# Substitutions in a nanobody modeled against a Staufen RNA-binding domain

The target was the DRBM domain of the double-stranded RNA-binding protein Staufen homolog from Aplysia californica: SEISLVHEIALRRNMVVQFEVIRETGPPHMKNFLTRCTVADMVTEGEGNSKKTSKKKAAELMLEELRK

The starting binder was a 123-residue nanobody (VHH): EVQLVESGGGLVQPGGSLRLSCAASGFTISNNFMSWVRQAPGKGLEWIGVITPSGNAYYNPSLKSLVTISRDNSKNTLYLQMNSLRAEDTATYYCARWDVDGFGLGDFEDFIWGQGTTVTVSS

Computed backbone of the complex, before any changes:
């Protein structure tokens, strides 16, 4: 998964990874989550309709940053 | 039912070696991030290292020279080899599955823990 790859890359490079849900909005049946991924000094944020989906999106965007 | 059962702990002399085992059931260890963590009496949890699905192992830098993590996928068993043991290595050692897809946000919050096995290093 994208989340697993972020963790393995960070482990290899001795970098700290943090995921944090920074916003939860909307009614109970239409929740929207924003999750922030931080790896060293890089930051990405992903949205999703569940905590897992938002975490996965943040990780996907972080993989793009890590490849630069 | 997910279970992790550690074994192999006991009394060992300083300078000795010991291999701990962790038998897993209810899931496949080769598909998961698997960690070892220890807790010395009266101290907090100390992460030892992790073996990833790719088969690579990564370690706490302060322990890297003393430990090796490996697994036997056919036995669904995780191992921790410890060498050159010192009194300060006396601790309860835990096997854990790290659910990297989980909902936790802090250290060790996404860990599914075994029951632990106690290692005592003493003359």

The site included a helical stretch of the target bearing S4, H7, E8, L11 and R12, the helical lysines K51, K52 and K55, and neighboring strands. The binder's CDR2 loop surrounded target E8 with hydrogen bonds from T52, S54, N56 and Y58. Binder W47 and V50 rested on target L11, binder F33 and W98 met target H7, and CDR3 reached across to the lysines.

Numbering is sequential along each chain and follows no antibody scheme. All structures and outcomes here were computed, not measured. Each step was compared with the incumbent, the best design up to that point.

## Step 1: T52->R and F103->Q

When T52->R and F103->Q were modeled, the complex was greatly destabilized. Binder T52 had hydrogen-bonded to target E8, while F103 in CDR3 had lain against target K51 and K52. The variant could not be placed reliably. Arginine can pair with glutamate, but may have been too long for threonine's place, although either substitution could have been responsible.

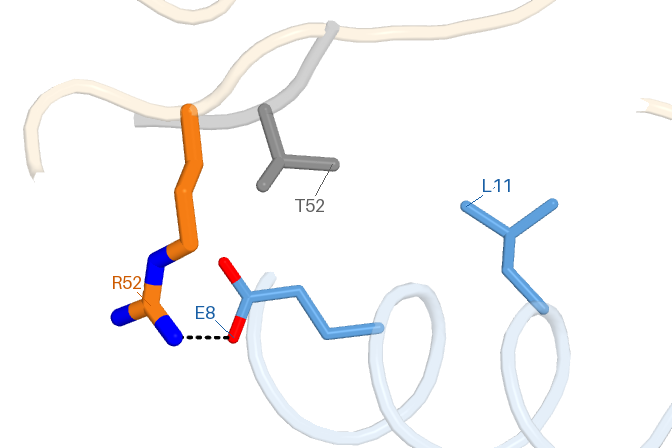
T52->R beside target E8 and L11, with the old side chain gray, the new one orange and target residues blue. Dashes in these pictures mark polar contacts in a single prediction; the description keeps to bonds found in a majority of the models.

## Step 2: F33->I and T52->V

The variant with F33->I and T52->V was predicted to bind much less strongly. Binder F33, in CDR1, had covered target S4 and H7. Valine resembles threonine in shape but has no hydroxyl to offer target E8. No dependable pose emerged, and the losses of ring and hydroxyl could not be weighed separately.

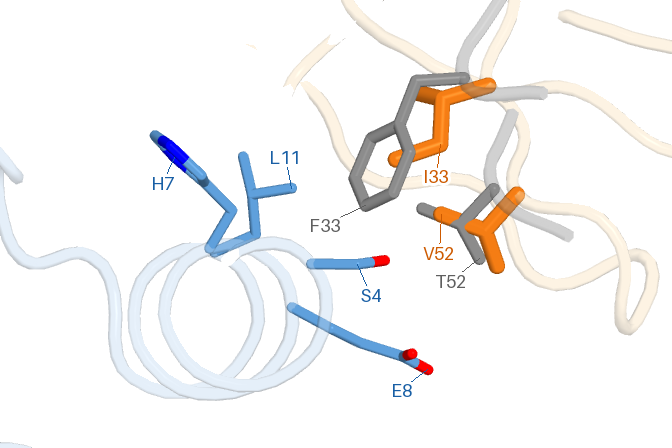
F33->I and T52->V with target S4, H7, E8 and L11.

## Step 3: Y58->K

The binder was changed by Y58->K, and severe impairment of binding was predicted. Binder Y58 had hydrogen-bonded to target E8 while lying against E8, L11 and R12. Lysine gave no trustworthy arrangement, suggesting that a flexible, charged chain could not replace a broad ring tipped with a hydroxyl.

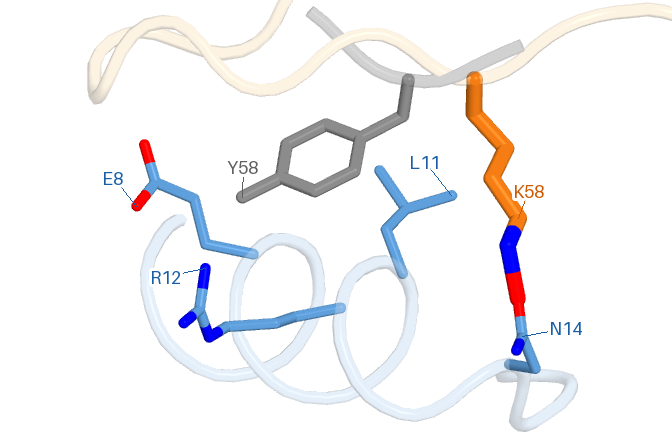
Y58->K with target E8, L11, R12 and N14.

## Step 4: Y58->R

The binder bearing Y58->R was predicted to engage the target far less tightly than the incumbent. Arginine has a flat end that donates hydrogen bonds, yet the pose was again uncertain. Tyrosine's packing was probably missed, and positive charge near target R12 may have added a penalty.

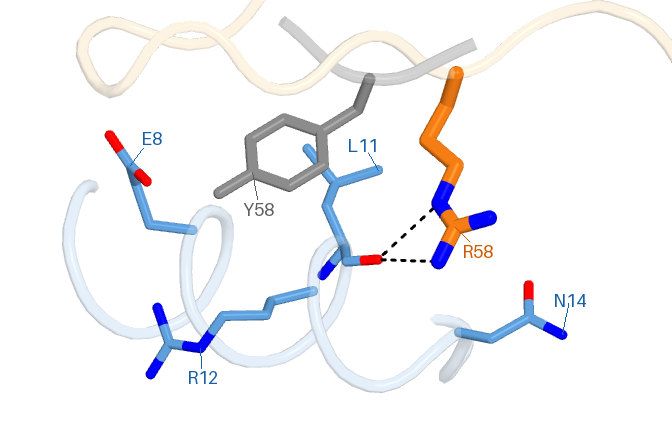
Y58->R with target E8, L11, R12 and N14.

## Step 5: S54->H

When S54->H was modeled, the complex was destabilized. Serine had hydrogen-bonded to target E8, whereas histidine only grazed it, and binder T52, N56 and Y58 lost their bonds to E8 too. Binder G104 gained a backbone hydrogen bond to target K55, and binder L105 met target F19 and V21, apparently without compensating. One substitution had disturbed a whole network.

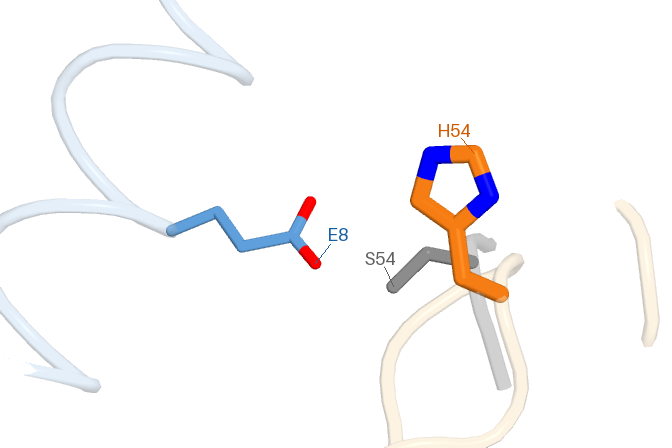
S54->H beside target E8.

## Step 6: F103->E

The F103->E variant was predicted to bind about as strongly as the incumbent, which stayed in place. Phenylalanine's packing against target K51 and K52 disappeared, and glutamate merely brushed K52 and K55 despite its complementary charge. New contacts may have offset the loss: the backbone of binder G104 bonded to target K55, and binder L105 settled against target F19 and V21.

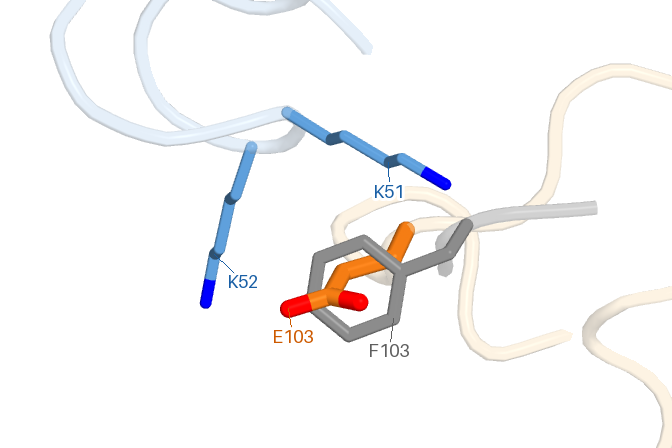
F103->E with target K51 and K52.

## Step 7: T52->Q and D101->T

The binder was changed by T52->Q and D101->T, and predicted binding fell sharply. The old residues had hydrogen-bonded to target E8 and S1, respectively, and the variant had no reliable placement. Every replacement of binder T52 had fared badly, hinting that its small hydroxyl-bearing side chain mattered, but none had been tested alone.

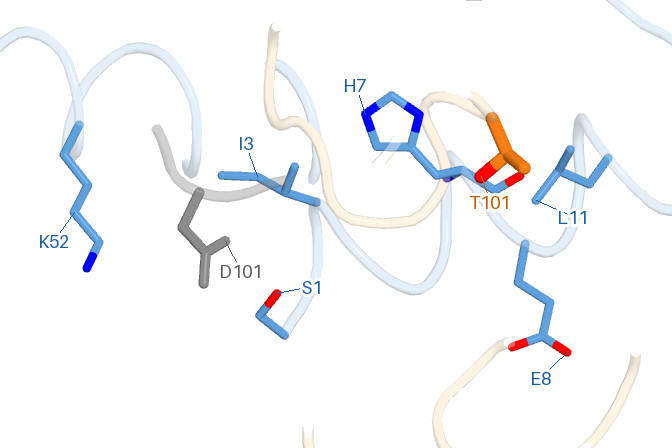
D101->T, laid onto the earlier design's pose, with target residues including S1, I3 and K52.

## Step 8: V100->F and D101->L

The binder bearing V100->F and D101->L was expected to engage the target less tightly than the incumbent. F100 kept valine's contacts with target S4, H7 and K55 and added I3. However, L101 gave up the hydrogen bond to target S1 and scarcely reached K55, while binder F103 exchanged target K52 for V21. The lost contacts may have outweighed the extra packing.

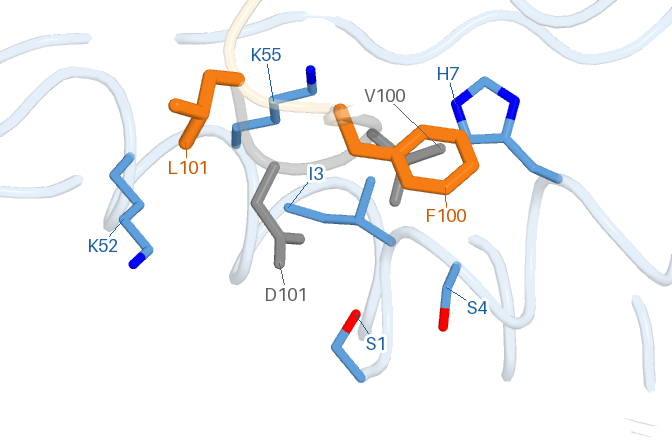
V100->F and D101->L with target S1, I3, S4, H7, K52 and K55.

## Step 9: S54->Y and F103->W

When S54->Y and F103->W were modeled, the complex was stabilized, and this variant became the incumbent. Y54 traded serine's hydrogen bond for packing against target S4, L5 and E8. Unlike histidine, it left the neighboring bonds to E8 intact.

W103 spread across target F19, V21 and T35 on the strands, as well as K51 and K55. Its large ring system plausibly suited this surface, since even lysines offer hydrocarbon stems to pack against. Both substitutions added packing, so this step could credit neither alone.

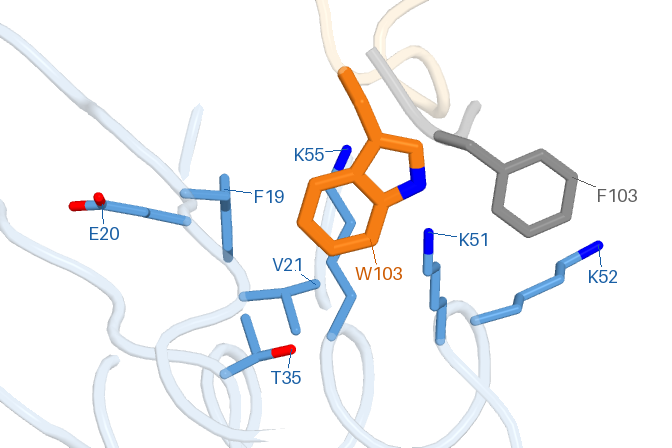
F103->W with target F19, E20, V21, T35, K51, K52 and K55.

## Step 10: I29->V, V100->L, D107->I and F108->Y

The variant with I29->V, V100->L, D107->I and F108->Y was predicted to bind more strongly, and all four substitutions were carried forward. In the previous incumbent, V100 had touched target H7. The longer leucine reached both S4 and H7 and kept the backbone hydrogen bond to target K55. Binder W98 also gained packing against target L11, and binder D101 formed a salt bridge with target K52.

Binder positions 29, 107 and 108 made no persistent target contact before or after. L100 was therefore the most obvious explanation, though the others might have helped by shaping the loops.

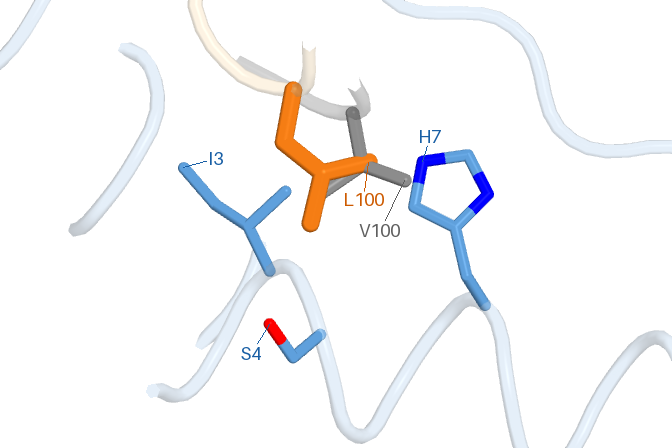
V100->L with target I3, S4 and H7.

## Step 11: Y54->W and D101->W

The binder was changed by Y54->W and D101->W, and the predicted result was a large impairment. W54 met target S4, L5 and E8, as tyrosine had. W101 lay against target I3 and K52 but could not keep aspartate's salt bridge. Losing that charge pair was a plausible cause, though the added bulk at either position may have contributed.

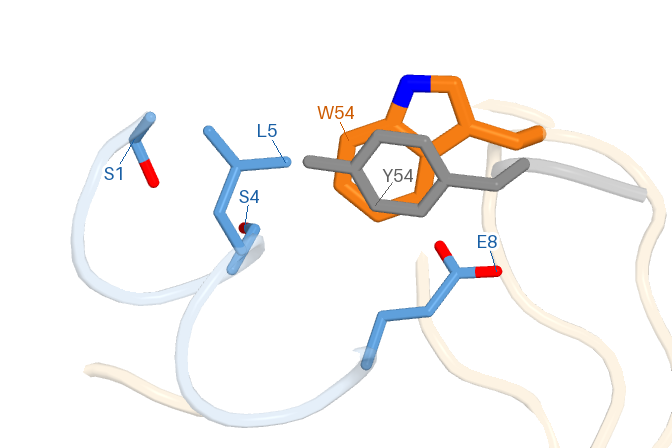
Y54->W with target S1, S4, L5 and E8.

## Step 12: N56->P, L100->R, G102->E and W103->M

The binder bearing N56->P, L100->R, G102->E and W103->M was predicted to hold the target far less tightly than the incumbent. Proline removed a hydrogen-bond donor to target E8, arginine put charge where leucine had packed, and methionine lacked tryptophan's broad face. Replacing G102, whose backbone had bonded to target K55, may also have restricted the loop. No convincing pose emerged, and these effects could not be separated.

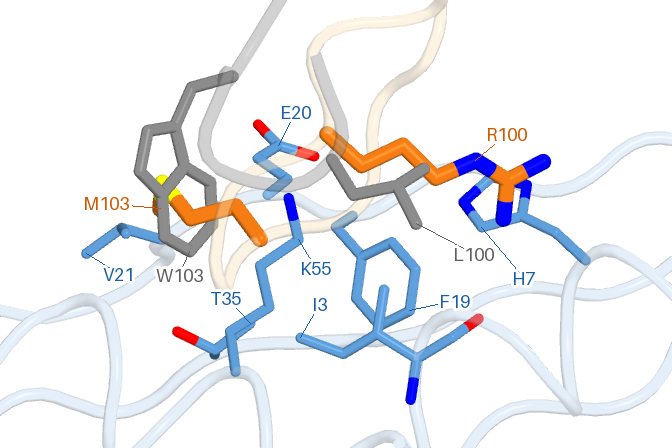
W103->M and L100->R, laid onto the earlier design's pose, with target I3, H7, F19, E20, V21, T35 and K55.

## Step 13: Y54->S, L100->V, W103->F and E109->D

When Y54->S, L100->V, W103->F and E109->D were modeled, the complex was destabilized. The first three restored starting residues. S54 regained its hydrogen bond to target E8 but lacked tyrosine's packing, V100 retained only target H7, and F103 only target K51. Binder W98 lost target L11, and binder D101 lost its salt bridge. Position 109 had no lasting contact in either form, so reduced packing and the lost charge pair were the likelier causes.

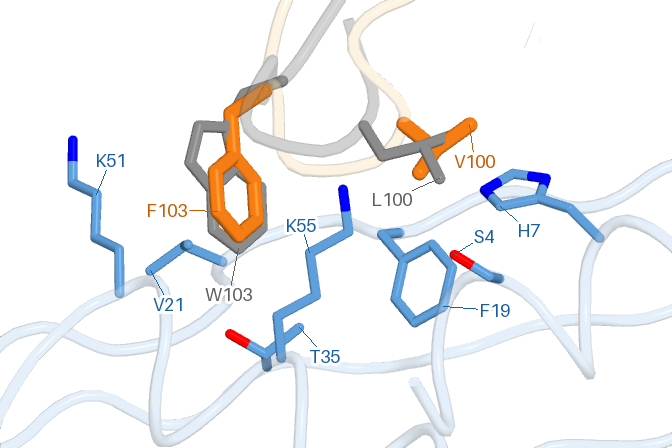
W103->F and L100->V with target S4, H7, F19, V21, T35, K51 and K55.

## Step 14: Y58->N

The Y58->N variant was expected to bind much less strongly. It could not be positioned with confidence. Asparagine is neutral, so charge alone could not explain all the results at binder position 58. Like lysine and arginine, it lacked the aromatic ring that probably let tyrosine cover target L11 and R12 while bonding to E8.

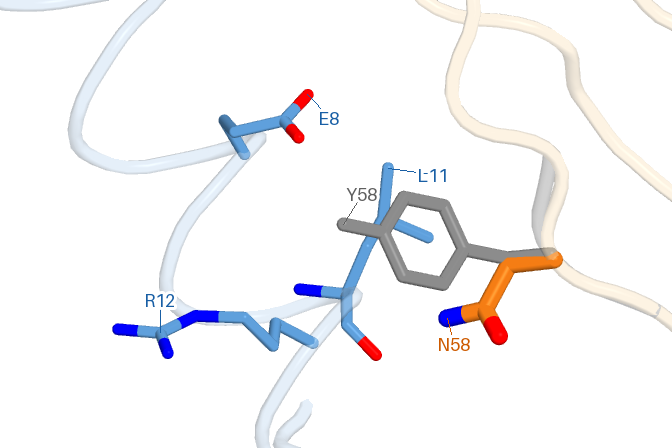
Y58->N, laid onto the earlier design's pose, with target E8, L11 and R12.

## Step 15: W103->L

The binder was changed by W103->L, and a steep loss of predicted binding followed. Tryptophan had covered target F19, E20, V21, T35, K51 and K55, of which leucine kept only K51. Binder W98 also lost target L11. This lone substitution suggested that, in this incumbent, hydrophobicity was insufficient without the breadth to reach the strands.

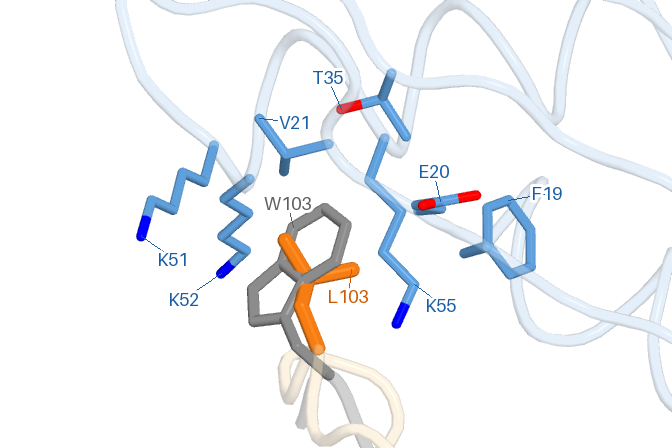
W103->L with target F19, E20, V21, T35, K51, K52 and K55.

## Step 16: L105->K

The binder bearing L105->K was predicted to engage the target more tightly than the incumbent, and replaced it. Leucine at this CDR3 position had only skimmed target Q18, whereas lysine formed a salt bridge with target E20. Its long, positive side chain apparently turned an underused position into a partner for an acidic strand residue.

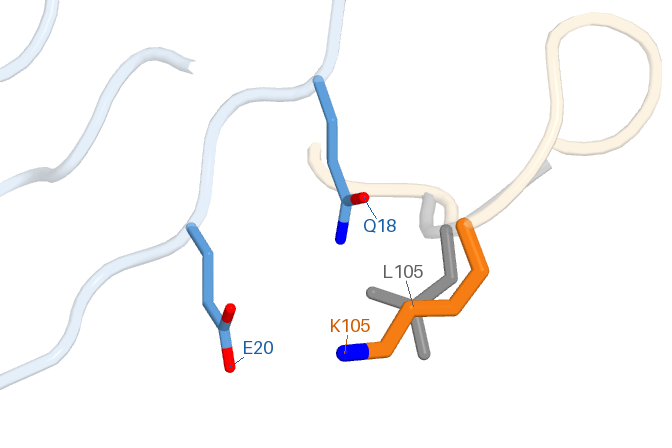
L105->K with target Q18 and E20.

## Step 17: L100->N

When L100->N was modeled, the complex was greatly destabilized. Leucine had nestled against target I3, S4 and H7. Asparagine kept I3 and the backbone bond to target K55, and even hydrogen-bonded to S4, but lost H7. Binder W98 again lost target L11. Since the side chains are similar in size, the position seemed to favor nonpolar packing over an added hydrogen bond.

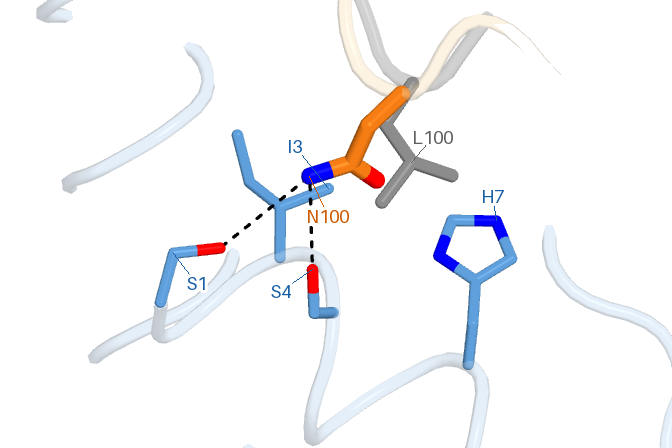
L100->N with target S1, I3, S4 and H7.

## The final design

The best design overall came from step 16: EVQLVESGGGLVQPGGSLRLSCAASGFTVSNNFMSWVRQAPGKGLEWIGVITPYGNAYYNPSLKSLVTISRDNSKNTLYLQMNSLRAEDTATYYCARWDLDGWGKGIYEDFIWGQGTTVTVSS

It carried I29->V, S54->Y, V100->L, F103->W, L105->K, D107->I and F108->Y. Its interface was modeled with confidence, and its predicted binding was far better than the starting binder's.

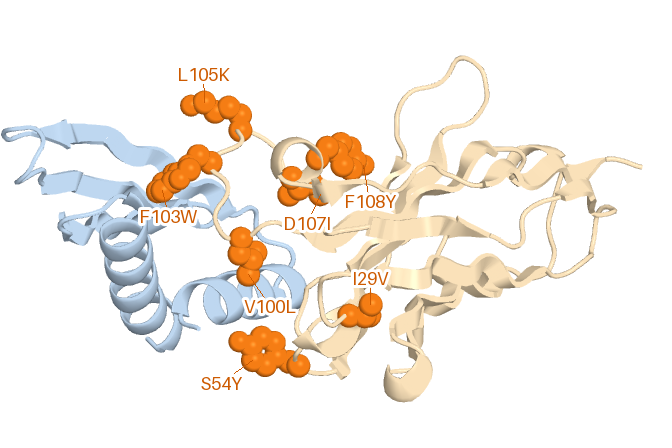
The whole final complex, with the target pale blue, the binder pale orange and side chains that differ from the start as orange spheres.

## What this target wants from a binder

Around target E8, the predictions favored an intact hydrogen-bond network from binder T52, N56 and Y58, with Y54 packed alongside. The evidence was clearest for Y58, where lysine, arginine and asparagine were each very costly. Along target I3, S4, H7 and L11, they favored nonpolar cover from binder F33, W47, V50, W98 and L100, though among these only position 100 was varied alone.

Toward the strands and lysines, they favored a broad tryptophan at binder position 103, a lysine at 105 facing target E20 and, less certainly, an aspartate at 101 facing target K52. The backbone at binder positions 100 and 102 supplied hydrogen bonds to target K55.

The predictions argued against disturbing the E8 network, making position 100 polar or shrinking W103. Extra bulk, charge or hydrogen bonding tended to be favored only where the surrounding contacts survived.